The target is the transcriptional regulator SbtR-like C-terminal domain-containing protein from Actinomycetes.

Target sequence: MVESGIDAVAEAGPALGGSLPPGEALDRWIQRFAELLGTKRGLASALHSGDPAFAGLPDYFTSRLGPALEALLDAARADGAVRGDVDAEEVLHAITVLCRPVPGRGPEYNRRVVGVFVDGLRTRR

Starting minibinder: SSEVERIVEELIRIFPENEKILRAFLEEYLRAEGEEKRILGNFMRKLREKVKRMEREGYDDEEAGDIVEILVKAFLWLRSQ

Backbone model:
Amino acid sequence: MVESGIDAVAEAGPALGGSLPPGEALDRWIQRFAELLGTKRGLASALHSGDPAFAGLPDYFTSRLGPALEALLDAARADGAVRGDVDAEEVLHAITVLCRPVPGRGPEYNRRVVGVFVDGLRTRR
Amino acid sequence: SSEVERIVEELIRIFPENEKILRAFLEEYLRAEGEEKRILGNFMRKLREKVKRMEREGYDDEEAGDIVEILVKAFLWLRSQ
């Protein structure tokens, strides 16, 4: 019944891609991933802790989320909505880094910076 | 019972929704030998420390349990590669 936060984000990829224009689907998906990390700050702290016990967490995120992100990114590139020179692994890495908790800042700060990154993915008009 | 077994049972009491994944961990631990067993044991001790910290920081059991599930799944996935 209750899905893990990561599984929910992974499953949101096909749902968003099937119901929204590709660029918008990608944007909404990235925001959901950023919300997961902002809401589950204990998970974000484990991700960035440097503790060898949790060192597999980045690769696990890639294994669970990479396929959804790649499909959305491929569709957005095919639609001409985003630049063609960035791959899913690079995007996923960037988002996890940008969601690192910053002392004195709340999760809204991280979402703002992620938004700037997503704007940078869009093709120029 | 071993220390790791006692920790697993403690975590199951706190997070009953995680019983399946925590028992899967225990099965892997009981089968393991040598360095692999030490790595698994160390992970479980570190996980217990993380749970205690989350409790002190005010996480409710549902929030902490979701994080525990992800951490155990990620760890077991890494060992299976």

All structures and changes in binding described here were predicted by computer, and none was measured at the bench.

## Candidate 1: positions 66 and 73

Swapping the binder's Asp66 to Trp and Lys73 to Trp was predicted to be strongly deleterious. The original residues formed salt bridges with target Lys40 and Asp7, respectively. No reliable binding arrangement emerged for the variant, plausibly because two bulky, neutral rings had replaced complementary charges. The starting sequence remained the working design.

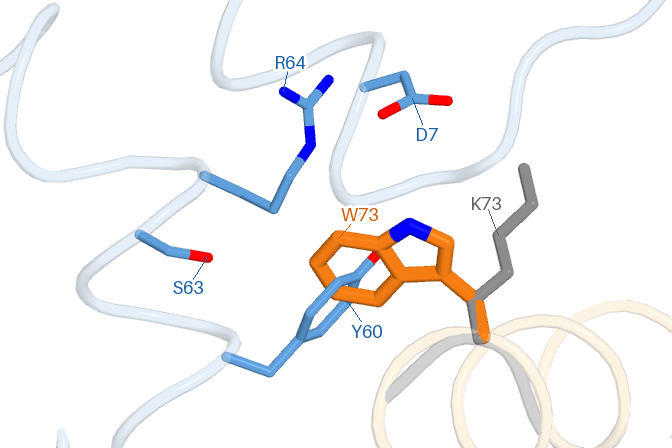
Lys73 to Trp, overlaid on the earlier pose near target Asp7, Tyr60, Ser63 and Arg64, with the old side chain gray, the new one orange and target residues blue. The close-ups each come from a single predicted structure, whose polar contacts are dashed; only those that persist from model to model count as bonds in the text.

## Candidate 2: positions 46 and 74

With Lys46 to Ile and Ala74 to Ile, computed binding went down sharply. Lys46 had paired with target Asp51, while the small Ala74 sat against target Leu57 and Tyr60. A lost charge or crowding by a branched side chain could have been responsible, but the variant's placement was too uncertain to tell.

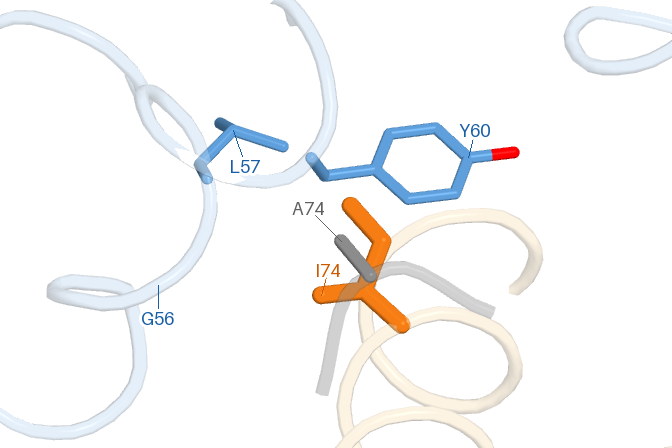
Ala74 to Ile beside target Gly56, Leu57 and Tyr60.

## Candidate 3: positions 50 and 77

Lys50 to Val with Trp77 to Tyr gave a poorer predicted binder. Valine still touched target Phe54 but could not reproduce lysine's hydrogen bonds to target Ser45 and the Gly42 backbone. Tyrosine met the same target residues as tryptophan (Asp59, Tyr60 and Ser63) with a smaller ring. Binder Lys73 also lost its salt bridge, so several losses may have contributed.

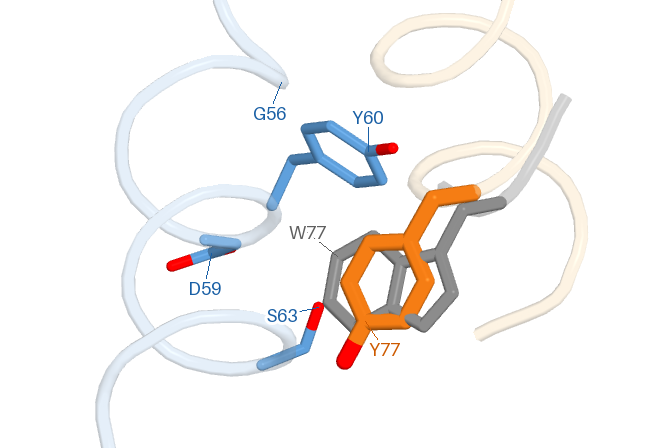
Trp77 to Tyr against target Gly56, Asp59, Tyr60 and Ser63.

## Candidate 4: positions 43 and 69

After Phe43 to Tyr and Glu69 to Ile, the modelled interface deteriorated greatly. Phe43 had rested on target Ala53 and Phe54, whereas Glu69 only grazed target Ser4. An added hydroxyl may suit that nonpolar patch poorly, although no dependable structure was available to support this.

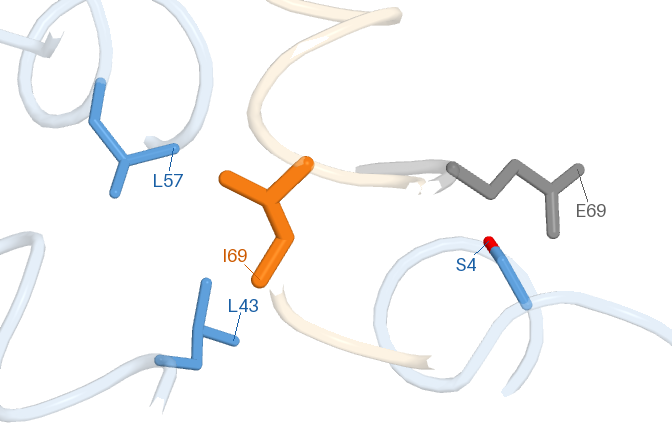
Glu69 to Ile, overlaid on the earlier pose, with target Ser4, Leu43 and Leu57.

## Candidate 5: positions 20 and 67

The pairing of Lys20 to Glu and Ile67 to Leu was far superior by the score. Position 20, on the binder's second helix, had no lasting target contact either way. Leu67, on the fourth, kept isoleucine's contact with target Gly42 but left Leu43. Nearby, binder Asp66 gained target Met1 and Val2, and binder Ile70 also reached Val2, while Lys50 lost its hydrogen bonds and Lys73 its salt bridge.

Leucine's different branching may have let the helix settle against the target's N-terminus, though an indirect effect of Glu20 could not be excluded. Both swaps entered the working design.

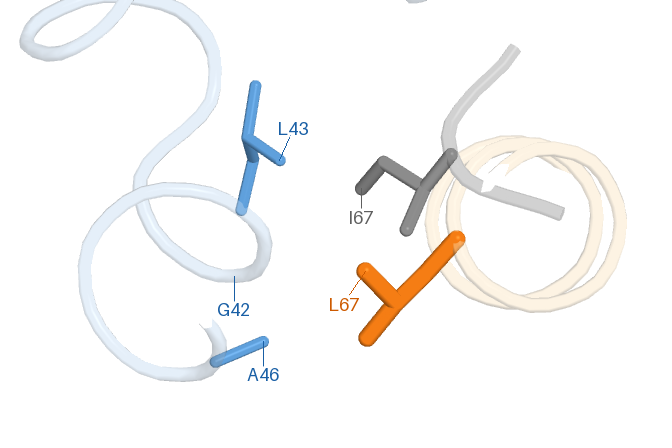
Ile67 to Leu near target Gly42, Leu43 and Ala46.

## Candidate 6: positions 61 and 67

Asp61 to Arg together with Leu67 to Thr was predicted to be deleterious, and neither was kept. Position 61 stayed clear of the target, and threonine still touched target Gly42. New hydrogen bonds appeared elsewhere, but binder Ile70 and Leu78 parted from target Leu57 and Gly56, respectively. These mixed changes did not clearly explain the decline.

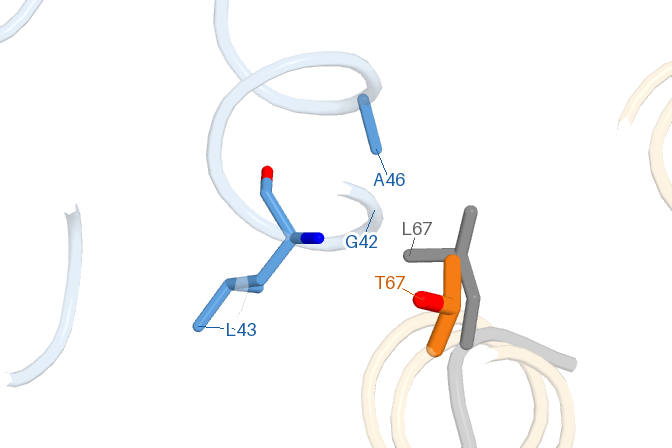
Leu67 to Thr near target Gly42, Leu43 and Ala46.

## Candidate 7: positions 42, 46 and 70

Asn42 to Leu, Lys46 to Met and Ile70 to His produced a much poorer predicted binder, with no trustworthy placement. Asn42 had been marginal to the interface. Methionine, however, could not keep the salt bridge to target Asp51, and histidine put a polar ring where Ile70 had nestled among target Val2, Ile6, Leu57 and Tyr60. Either change could have been costly.

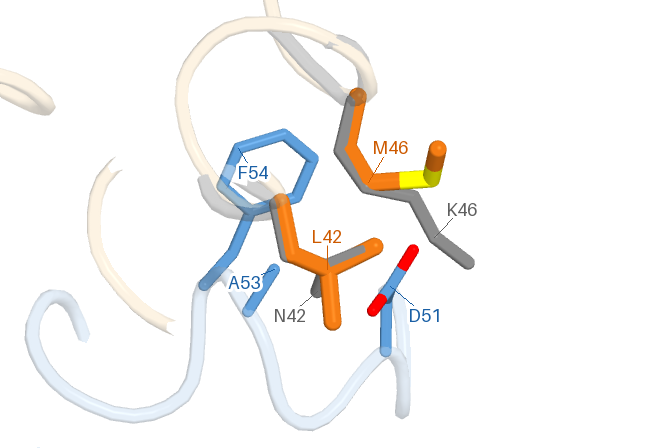
Lys46 to Met and Asn42 to Leu, overlaid on the earlier pose, with target Asp51, Ala53 and Phe54.

## Candidate 8: positions 43, 47 and 69

With Phe43 to Asn, Leu47 to Trp and Glu69 to Asp, computed binding went down. Asn43 touched target Ala53 instead of Phe54. Trp47 leaned on Phe54, which leucine had only brushed, and hydrogen-bonded to the Ala53 backbone. Position 69 lost its faint contacts, and binder Leu78 left target Gly56. The new tryptophan contacts apparently did not offset the other changes.

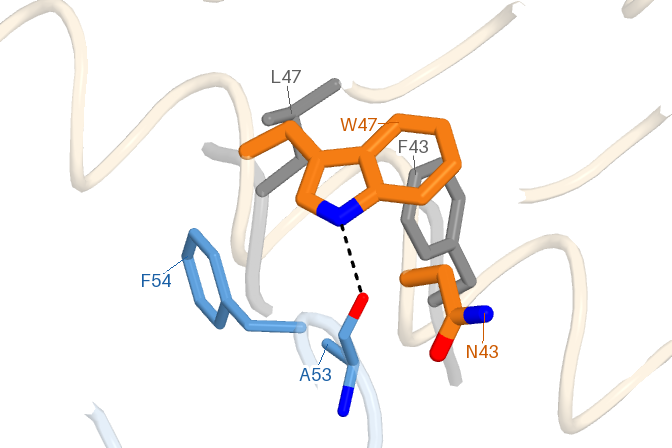
Phe43 to Asn and Leu47 to Trp beside target Ala53 and Phe54.

## Candidate 9: positions 43, 63 and 73

The combination of Phe43 to Leu, Glu63 to Asp and Lys73 to Leu was far inferior by the score. Position 43 retained target Phe54, and Asp63 came just within reach of target Lys40, Arg41 and Gly42. Position 73 traded a glancing contact with target Glu3 for one with Tyr60. Removing a positive charge near acidic target residues may have mattered, but the contacts did not explain so large a drop.

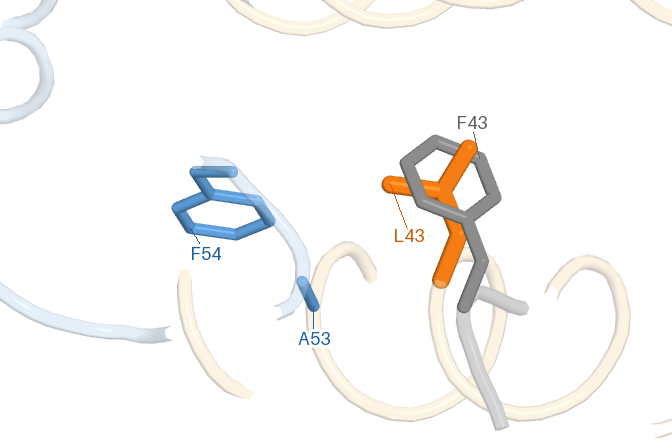
Phe43 to Leu beside target Ala53 and Phe54.

## Candidate 10: positions 43 and 70

Phe43 to Tyr plus Ile70 to Gln made the modelled interface deteriorate severely. Tyrosine kept target Phe54 and added Ala53. Glutamine, by contrast, met only target Ser4, abandoning isoleucine's hydrophobic partners Val2, Ile6, Leu57 and Tyr60. Together with candidate 7, this suggested that position 70 needed a nonpolar side chain, although Tyr43 had also now appeared in two large declines.

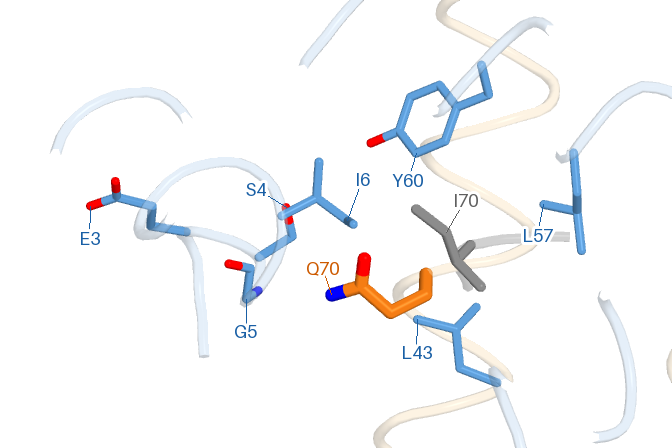
Ile70 to Gln among target residues including Ser4, Ile6, Leu43, Leu57 and Tyr60.

## Candidate 11: positions 50 and 59

Swapping Lys50 to Leu and Tyr59 to Asn sent computed binding steeply down. Leucine preserved the contact with target Phe54, but in the binder's loop the short asparagine no longer reached target Gly42. Binder Asp66 and Ile70 also lost their contacts at the target's N-terminus. Shortening the loop side chain may have loosened this end of the interface.

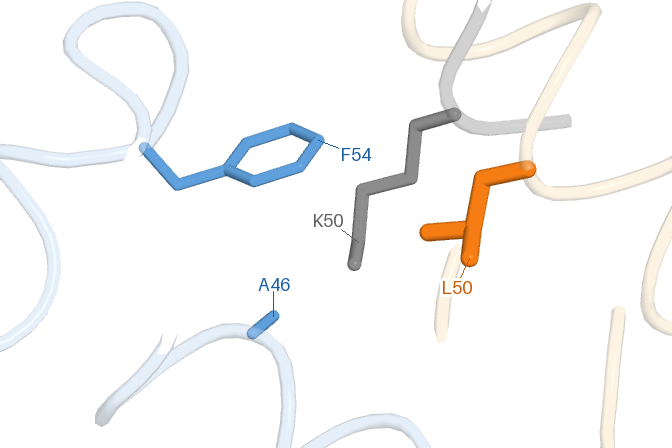
Lys50 to Leu near target Ala46 and Phe54.

## Candidate 12: positions 63, 67 and 78

Glu63 to Asp, Leu67 to Thr and Leu78 to Lys were together predicted to be beneficial, and all three joined the working design. Where glutamate had made no stable contact, Asp63 hydrogen-bonded to the target backbone at Arg41 and Gly42. Thr67 stayed on Gly42 and added a hydrogen bond to the backbone of target Leu43. Lys78 retained target Gly56 and formed a salt bridge with target Asp59, showing how lysine can offer both a hydrocarbon stem and a charged tip.

Asp63 and Thr67 had each appeared in a rejected candidate without these hydrogen bonds. They may have worked cooperatively, or Lys78 may have supplied much of the gain.

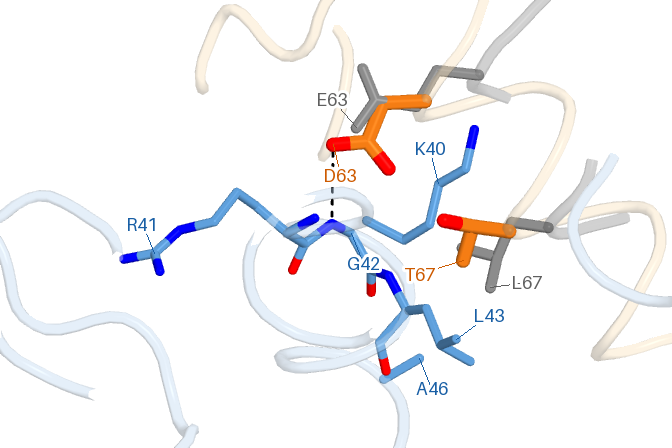
Leu67 to Thr and Glu63 to Asp along target Lys40, Arg41, Gly42, Leu43 and Ala46.

## Candidate 13: positions 50 and 77

Lys50 to His with Trp77 to Pro was inferior by the score. Histidine kept target Ala46 and Phe54, added Ser45 and hydrogen-bonded to the Gly42 backbone. Proline gave up all of tryptophan's packing against target Asp59, Tyr60 and Ser63. Because proline also tends to disrupt helices, it was the likelier cause.

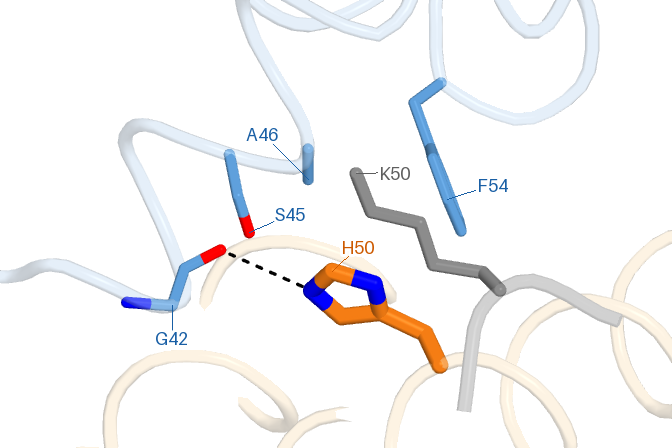
Lys50 to His with target Gly42, Ser45, Ala46 and Phe54.

## Candidate 14: positions 74 and 77

Ala74 to Gln and Trp77 to Tyr yielded a far poorer predicted binder, which sat differently on the target. Gln74 touched target Gly56 and Leu57 but no longer Tyr60, and Tyr77 left tryptophan's patch for target Met1. Tyr77 had stayed in place in candidate 3, so the extra bulk at position 74 may have driven the shift.

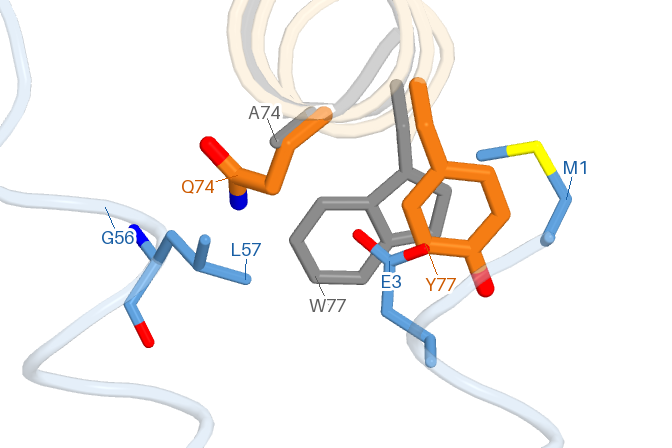
Ala74 to Gln and Trp77 to Tyr, with the old binder overlaid on the new pose, near target Met1, Glu3, Gly56 and Leu57.

## Candidate 15: positions 43 and 47

Phe43 to Leu with Leu47 to Ile was predicted to be about neutral, leaving the working design unchanged. Both new side chains lay against target Phe54, and the leucine also reached Ala53, while binder Leu71 lost target Ala46. This patch seemed to accept aliphatic as well as aromatic packing, making the swap at position 43 a less likely cause of the drop in candidate 9.

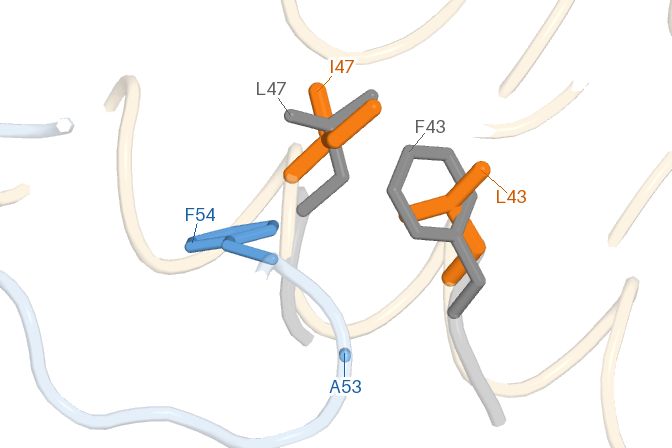
Phe43 to Leu and Leu47 to Ile beside target Ala53 and Phe54.

## Candidate 16: positions 46 and 50

Following Lys46 to Phe and Lys50 to Ile, computed binding fell greatly. Phe46 still touched target Asp51 and Ala53 but had no charge for the salt bridge. Ile50 kept target Phe54 and lost Ala46, and several contacts of the binder's fourth helix disappeared too. Added hydrophobicity appeared a poor substitute for these polar groups.

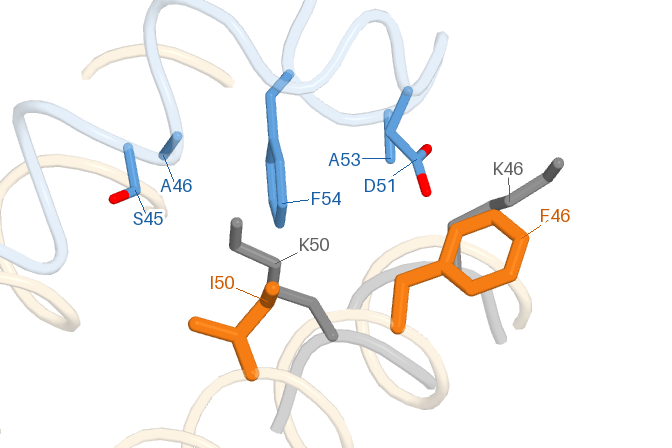
Lys46 to Phe and Lys50 to Ile with target Ser45, Ala46, Asp51, Ala53 and Phe54.

## Candidate 17: positions 50 and 59

With Lys50 to His and Tyr59 to Glu, the modelled interface improved, and both swaps were kept. His50 preserved the packing on target Ala46 and Phe54 and again hydrogen-bonded to the Gly42 backbone, this time with binder Trp77 intact. Glu59 replaced tyrosine's packing on target Arg41 and Gly42 with hydrogen bonds to their backbone. Binder Asp63 released those residues and paired with target Lys40, while binder Met54 gained Gly42. The improvement probably reflected this reorganized polar network, though neither swap was tested alone.

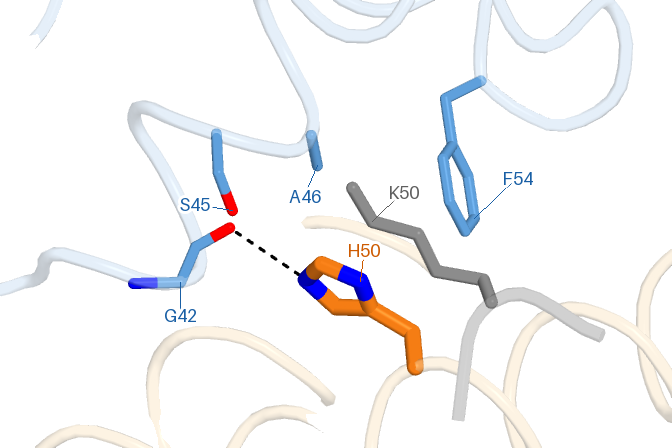
Lys50 to His beside target Gly42, Ser45, Ala46 and Phe54.

## The resulting design

Candidate 17 was the best overall, with a confidently modelled interface and far better predicted binding than the start. Its net swaps were Lys20 to Glu, Lys50 to His, Tyr59 to Glu, Glu63 to Asp, Ile67 to Thr and Leu78 to Lys.

Final sequence: SSEVERIVEELIRIFPENEEILRAFLEEYLRAEGEEKRILGNFMRKLREHVKRMEREGEDDEDAGDTVEILVKAFLWKRSQ

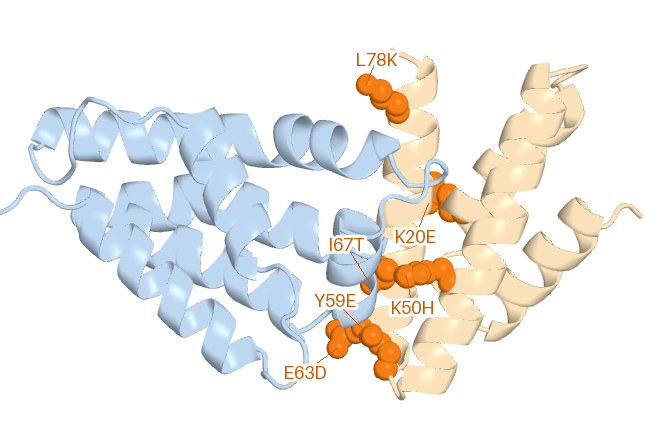
The final complex, with the target pale blue, the binder pale orange and side chains that differ from the start as orange spheres.

## What the target wanted

Because swaps always came in groups, preferences at single positions remained inferences. The predictions favored a nonpolar face on the binder's fourth helix: Ile70 against target Ile6, Leu43 and Tyr60, Leu71 against Ala46, Phe54 and Leu57, a small Ala74 against Leu57 and Tyr60, and a broad Trp77 over Asp59, Tyr60 and Ser63. Binder position 43 suited a hydrophobic residue beside target Phe54.

Around this core they favored complementary charges, with binder Lys46, Lys73 and Lys78 facing target Asp51, Asp7 and Asp59, and binder Asp63 and Asp66 facing target Lys40. The target backbone at Arg41 and Gly42 was best served by hydrogen-bonding partners such as binder His50 and Glu59, with Thr67 packed alongside.

The predictions argued against removing the charges at binder positions 46, 66 and 73, and against an aliphatic residue at 50, a polar one at 43 or 70, extra bulk at 74, or tyrosine or proline in place of Trp77.